Researcher: An exposed isoleucine sits amid the site on our target, a bacterial four-helix bundle protein, with acidic side chains nearby.

The target sequence is MRKSNFRDLQIWEKSKVLCVDLYRLCQTFPAEERFGLISQIQRAAVSVPTNIAEGHGRSSYSEFCRFLFISLGSAQELETLLIIAFDLGYVDEISTFIDRLQELNKMISSLISKLKPAT

The starting minibinder is MKKKYQKILKRFIKELDKLIKDNDGDVSLSEALRFMVKFLSKLKKNGEIDKKEKKVIARILFKYVMKKFGQ

The predicted pose of the binder on its target:
Amino acid sequence: MRKSNFRDLQIWEKSKVLCVDLYRLCQTFPAEERFGLISQIQRAAVSVPTNIAEGHGRSSYSEFCRFLFISLGSAQELETLLIIAFDLGYVDEISTFIDRLQELNKMISSLISKLKPAT
Amino acid sequence: MKKKYQKILKRFIKELDKLIKDNDGDVSLSEALRFMVKFLSKLKKNGEIDKKEKKVIARILFKYVMKKFGQ
């Protein structure tokens, strides 16, 4: 098995940058959302790169795929949470974040397909 | 809270309870939030609420979902 650093993975780098950007976005939200919407966005945002990194450190491709599915689910949850933020009026524009999440979803799904045994 | 919003909340609760029942109680917070987003989208598309009302209703429904499913 090649022993690249998980930091060499594009999906990790892009999701980490997105995570930081979402933390900065949340700074503009009302303080009453600290334990509501902000907490949910930050948890989901952190989950994407951390599960990519965790899966990369596993001994089998099957286990890597399992963690990639968790990251994919968190990225999809972020899309819902951003729509909620938009509906609440906390963000005027979310299309750039949605596009970044959709790109991540495609990249993660593609990697999962390459790692799964042929059926 | 406005009677209109109370009626919408009651309708949302009824539909969410049906979703939960249809899935044998197996509905996650993420699934409930996705359902809420779709519900709000339908109300707006059908002309039942405007942009300002959507903000108010979204907060009411979000608080309800977070209380029921959240931590």

How do they meet?

Modeller: The binder's second and third helices cover that isoleucine, the target's Ile84, and its neighbours. Every structure and outcome here is computed, and none is an experimental measurement.

Researcher: The first trial is K55F, in the binder's third helix, where Lys55 rests against the target's Leu88. What happens?

Modeller: The modelled interface deteriorates. Phe55 lies against the target's Asp87 and Gly89 instead. The ring probably gains little there, and the swap removes a positive charge near an acid.

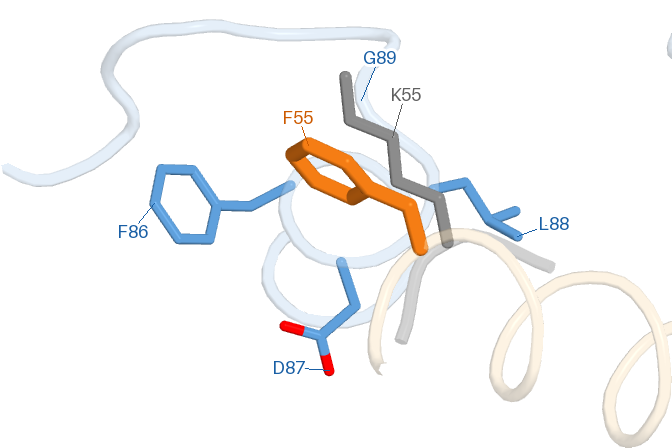
K55F beside the target's Phe86, Asp87, Leu88 and Gly89, with close-ups showing the old side chain in gray, the new in orange and target residues in blue. In every panel, a dashed line is a polar contact in that particular model; the text counts only contacts that most of the models share.

Researcher: What about L33M+A58E? The binder's Leu33 touches the target's Ile84, and its Ala58 touches Asp87.

Modeller: Predicted affinity falls steeply, and the binder has no reliable placement. A glutamate facing Asp87 may be repelled, though the methionine could also contribute.

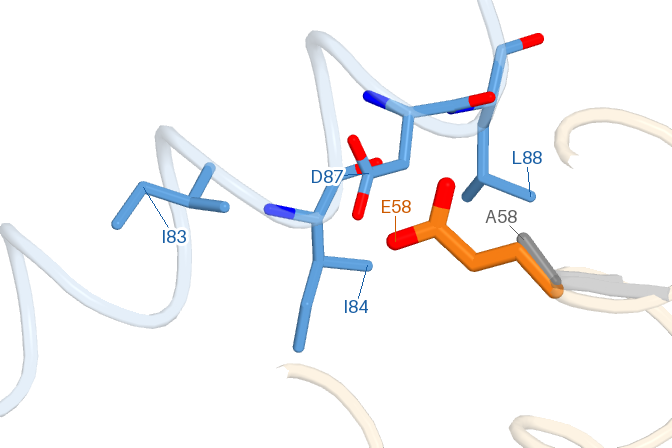
A58E laid onto the earlier design's pose, with the target's Ile83, Ile84, Asp87 and Leu88.

Researcher: M36Y+V37Y changes the second helix. Both old residues meet the target's Ile84, and Val37 also reaches Ile83.

Modeller: That scores far below the starting design, with no dependable picture of the complex. Two bulky rings may not fit against those isoleucines.

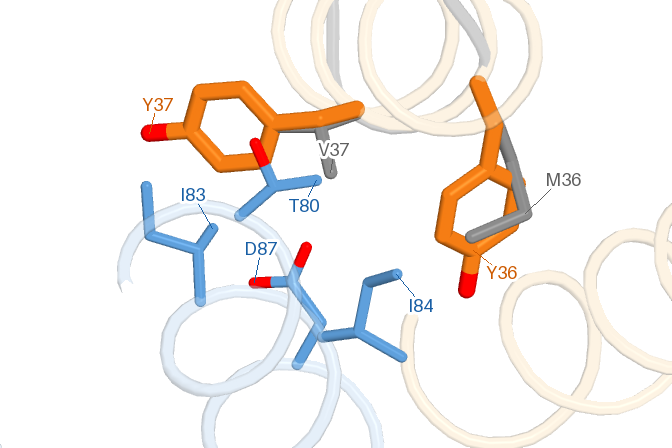
M36Y+V37Y laid onto the earlier design's pose, with the target's Thr80, Ile83, Ile84 and Asp87.

Researcher: And R59V? The binder's Arg59 forms a salt bridge with the target's Glu33 and a hydrogen bond with Tyr90.

Modeller: The predicted effect is negative. Valine touches the target's Leu88 but can make neither polar interaction, which likely explains the loss.

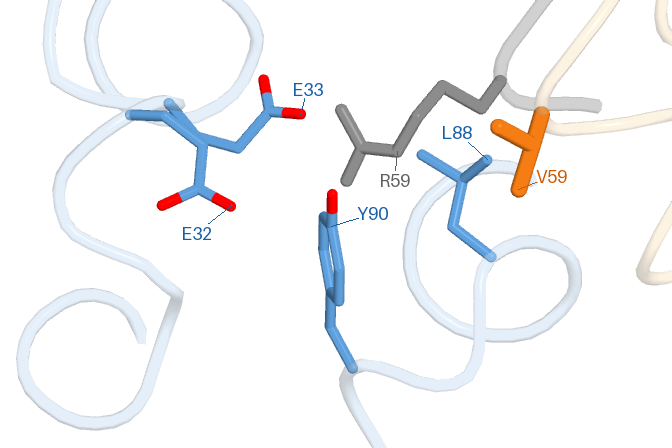
R59V with the target's Glu32, Glu33, Leu88 and Tyr90.

Researcher: In the second helix, Ser30 sits against the target's Glu77. What does S30M do?

Modeller: The modelled interface improves greatly, making this the best design so far. Met30 keeps Glu77 and extends to the target's Thr80 and Leu81, probably covering surface that serine is too short to reach. The binder's Arg34 now also meets Thr80, while Arg59 gives up its bond to Tyr90, settles against Leu88 and hydrogen-bonds to that residue's backbone.

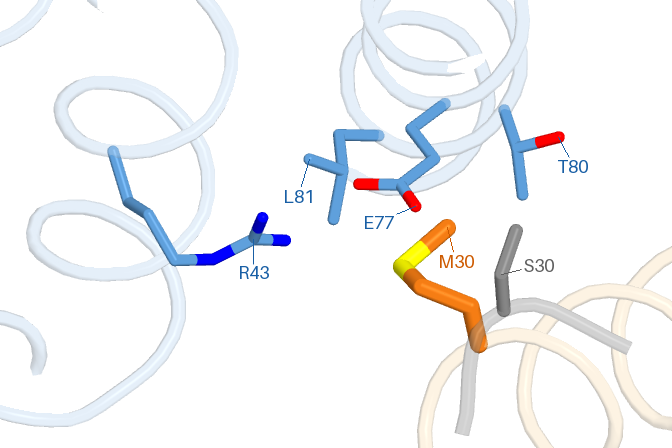
S30M with the target's Arg43, Glu77, Thr80 and Leu81.

Researcher: With Met30 carried forward, take L40E+R59F. The binder's Leu40 only grazes the target's Asp87, and Arg59 has those Leu88 contacts.

Modeller: It scores far below the best design so far, and its position on the target is uncertain. Phenylalanine cannot donate the side-chain hydrogen bond, and glutamate brings another acid near Asp87. Either could matter.

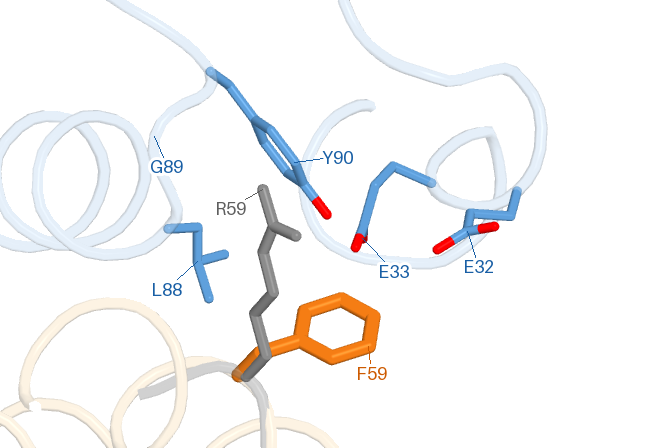
R59F laid onto the earlier design's pose, with the target's Glu32, Glu33, Leu88, Gly89 and Tyr90.

Researcher: How about M30E+F62M? Met30 covers the target's Glu77, Thr80 and Leu81, while Phe62, in the third helix, covers Leu37, Ile84 and Leu88.

Modeller: The predicted effect is strongly negative, and no trustworthy arrangement emerges. Plausibly a glutamate is unwelcome beside Glu77, and methionine fills the hydrophobic patch less well than a ring, but this trial cannot separate the two.

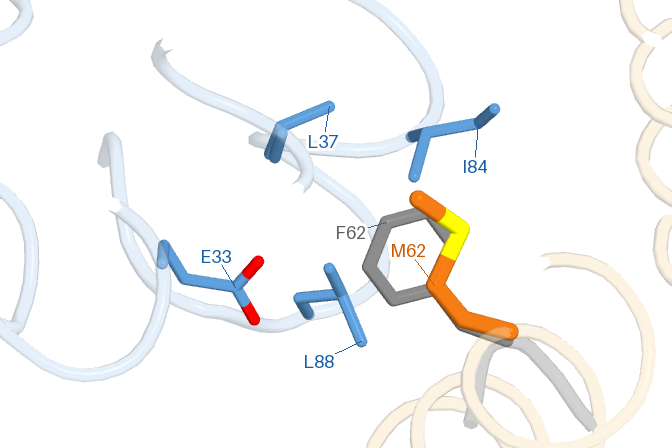
F62M with the target's Glu33, Leu37, Ile84 and Leu88.

Researcher: K7E reverses a charge in the binder's first helix, where Lys7 has no lasting contact with the target. Does it matter?

Modeller: Predicted affinity is essentially unchanged, and Lys7 stays. Glu7 makes no regular contact either, so it is presumably too distant to matter.

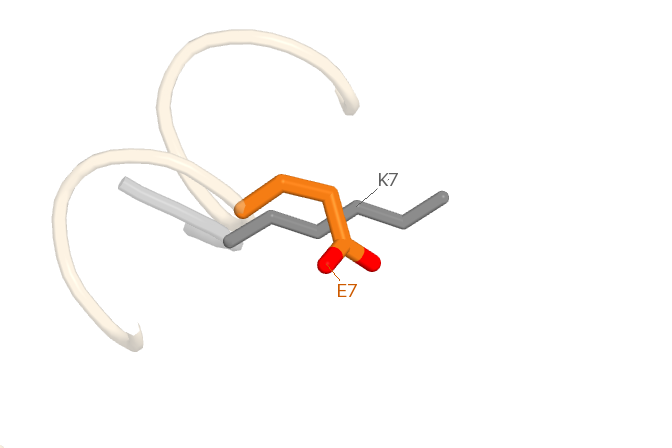
K7E, with no target residue close enough to draw.

Researcher: Consider K55R+A58R. The binder's Lys55 now touches the target's Leu88 and Gly89, and Ala58 is against Asp87.

Modeller: The modelled interface deteriorates sharply, leaving no credible binding mode. Arginine's charge might seem to suit Asp87, but the space alanine occupies may be too tight for it. The other swap could share the blame.

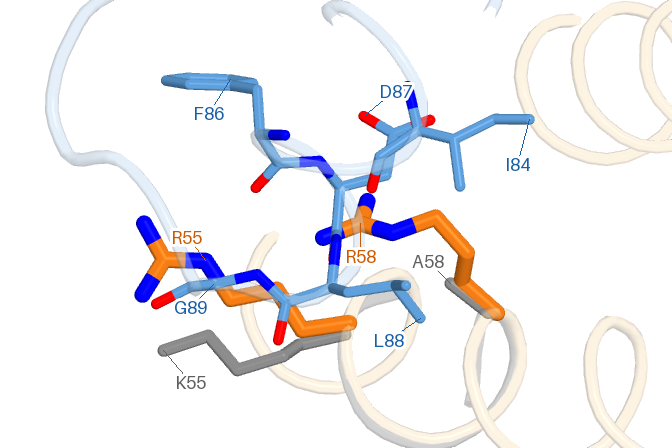
K55R+A58R laid onto the earlier design's pose, with the target's Ile84, Phe86, Asp87, Leu88 and Gly89.

Researcher: What of M30Y+K55S? That replaces the methionine on the target's Glu77, Thr80 and Leu81, and the lysine on Leu88 and Gly89.

Modeller: Predicted affinity falls a long way. Tyr30 retains only Glu77, and the binder's Arg34 loses Thr80. Ser55 does hydrogen-bond to the backbone of Leu88, but that apparently cannot offset the reduced packing.

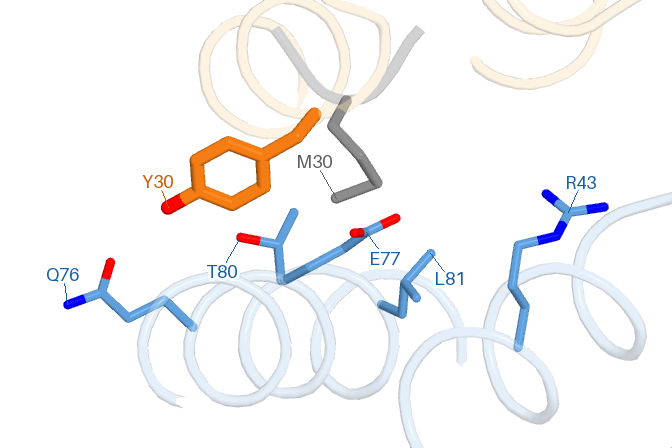
M30Y with the target's Arg43, Gln76, Glu77, Thr80 and Leu81.

Researcher: And K44R, in the second helix? Lys44 makes no consistent contact with the target.

Modeller: It scores about level with the best design so far and is not kept. Arg44 also stays off the target and preserves the charge, so probably little changes.

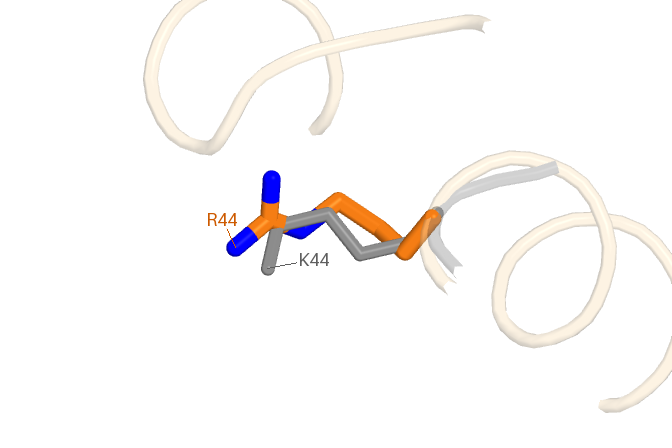
K44R, with no target residue near enough to show.

Researcher: L33H+F62E changes two binder residues touching the target's Ile84, with Phe62 also on Leu37 and Leu88. How does it fare?

Modeller: The predicted effect is large and negative, with no well-defined placement. Both swaps put polar groups against hydrocarbon, where they would likely lose water without finding partners.

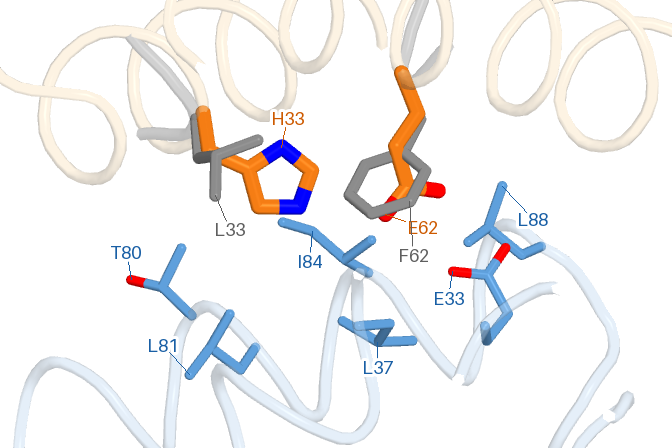
L33H+F62E laid onto the earlier design's pose, with the target's Glu33, Leu37, Thr80, Leu81, Ile84 and Leu88.

Researcher: Then R59M+M66Q, both in the third helix. Arg59 contacts the target's Leu88, including its backbone, and Met66 now lies over Gly36.

Modeller: This scores below the best design so far. Met59 nestles against the target's Leu88 and Tyr90 without the backbone hydrogen bond, and Gln66 trades Gly36 for a hydrogen bond to Gln40. The new contacts seem not to repay the old, though neither swap is isolated.

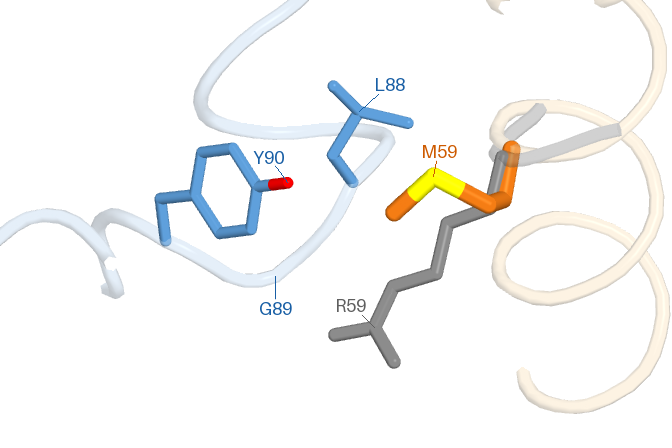
R59M with the target's Leu88, Gly89 and Tyr90.

Researcher: What about L33A+K54M? Leu33 sits on the target's Ile84, and Lys54 lies along Asp87, forming a salt bridge.

Modeller: Predicted affinity falls heavily, and the docking becomes unreliable. Alanine probably leaves a gap over Ile84, while neutral methionine cannot keep the salt bridge.

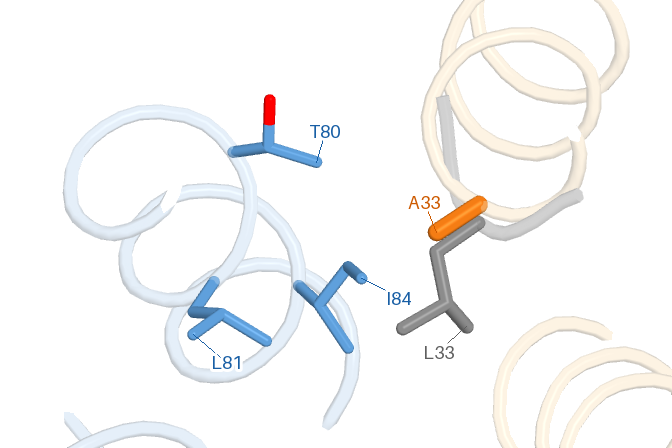
L33A with the target's Thr80, Leu81 and Ile84.

Researcher: M30H+R59Y replaces the methionine on the target's Glu77, Thr80 and Leu81, and the arginine on Leu88. What follows?

Modeller: The predicted effect is about neutral, so Met30 and Arg59 remain. His30 loses Leu81 but touches Glu77 and Thr80, hydrogen-bonding to the latter. Tyr59 meets the target's Leu88 and Glu32, with a hydrogen bond to Glu32. Elsewhere on the binder, Lys63 gains salt bridges to Glu32 and Glu33, and Arg34 leaves Thr80. The polar gains may balance the losses.

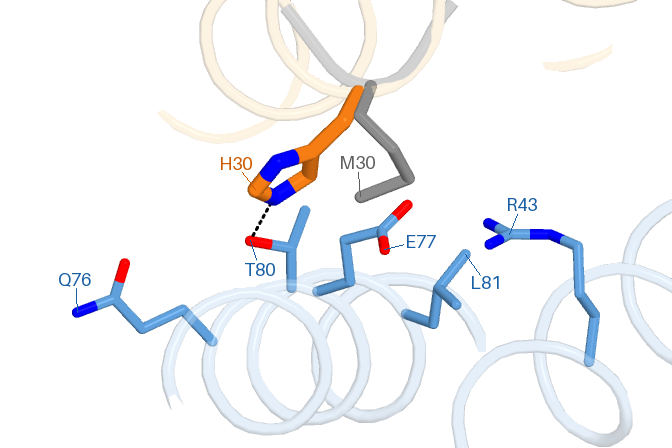
M30H with the target's Arg43, Gln76, Glu77, Thr80 and Leu81.

Researcher: And K54R+F62Y? Lys54 pairs with the target's Asp87, and Phe62 covers Leu37, Ile84 and Leu88.

Modeller: Predicted affinity rises, and this becomes the best design so far. Arg54 preserves the packing and salt bridge with Asp87. Tyr62 keeps the hydrophobic contacts, adds the target's Glu33, and hydrogen-bonds to both Glu33 and the backbone of Leu37. The binder's Arg34 loses Thr80, and Lys55 leaves Leu88 and Gly89. The added hydroxyl is a plausible cause of the gain, but arginine may contribute too.

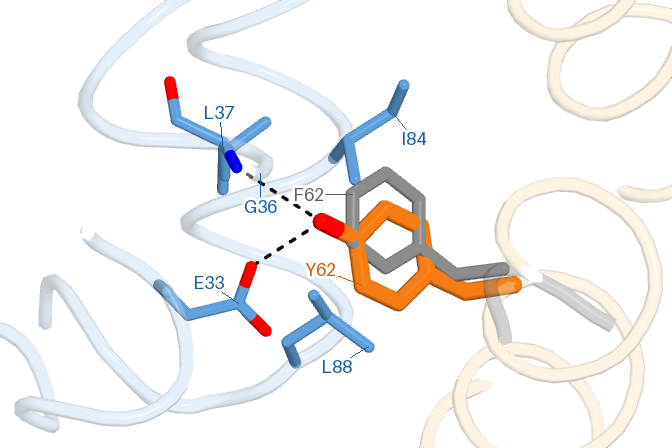
F62Y with the target's Glu33, Gly36, Leu37, Ile84 and Leu88.

Researcher: Building on that design, what does L40I+K44R do? Leu40 brushes the target's Asp87, and Lys44 has no stable contact.

Modeller: The modelled interface deteriorates. Neither new residue holds on to the target. Since K44R was neutral on an earlier design, the isoleucine is the likelier cause.

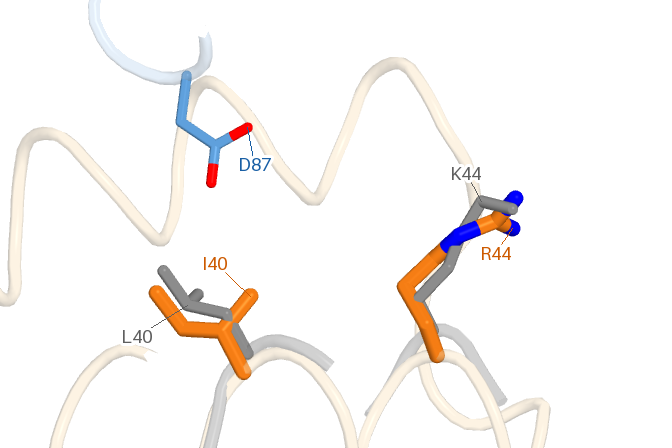
L40I+K44R with the target's Asp87.

Researcher: And L40I alone, replacing just the leucine that skims Asp87?

Modeller: It also scores below the best design so far, so this swap suffices for a loss. Ile40 has no persistent target contact, but losing so faint a touch explains little. Isoleucine branches close to the backbone and may suit the binder's helix or internal packing less well.

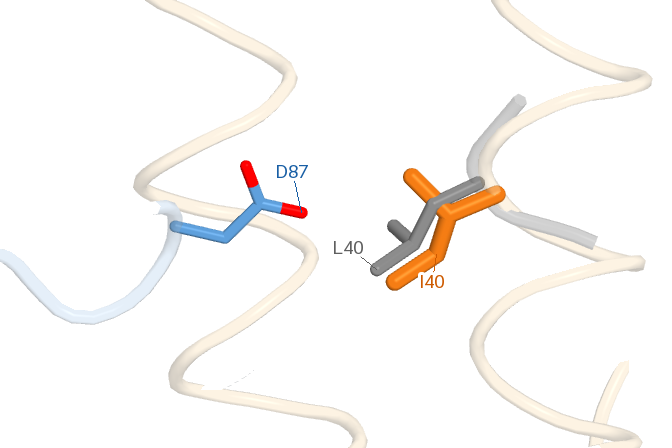
L40I with the target's Asp87.

Researcher: Which design is best overall?

Modeller: The one carrying S30M+K54R+F62Y. It scores far above the start, and its interface is predicted with confidence.

Its sequence is MKKKYQKILKRFIKELDKLIKDNDGDVSLMEALRFMVKFLSKLKKNGEIDKKERKVIARILYKYVMKKFGQ

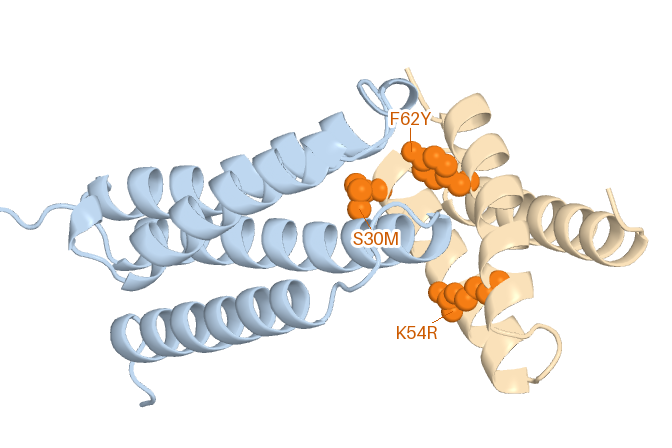
The final complex, with the target in pale blue, the binder in pale orange and side chains that differ from the start as orange spheres.

Researcher: What does this target want from a binder?

Modeller: The predictions favor hydrophobic cover around the target's Ile84, supplied by the binder's Leu33, Met36, Val37 and Tyr62, with Leu29 against Gln40 and Met66 over Gly36 further out. The clearest single gain is a long, flexible methionine at binder position 30, spanning Glu77, Thr80 and Leu81. They also favor an aromatic ring at 62 that can hydrogen-bond at the edge of the patch, together with a positive residue at 54 for the target's Asp87.

Binder position 58 seems best kept small, 40 as leucine, and 55 as lysine, which ends up hydrogen-bonded to the backbone of the target's Phe86. At 59, the side chains that hold up can donate hydrogen bonds, although Arg59 is not among the final design's main contacts.

The predictions disfavor acids facing the target's Glu77 or Asp87, and polar, undersized or crowded replacements over Ile84. Those warnings come from paired swaps, so they apply more firmly to the combinations than to any one residue.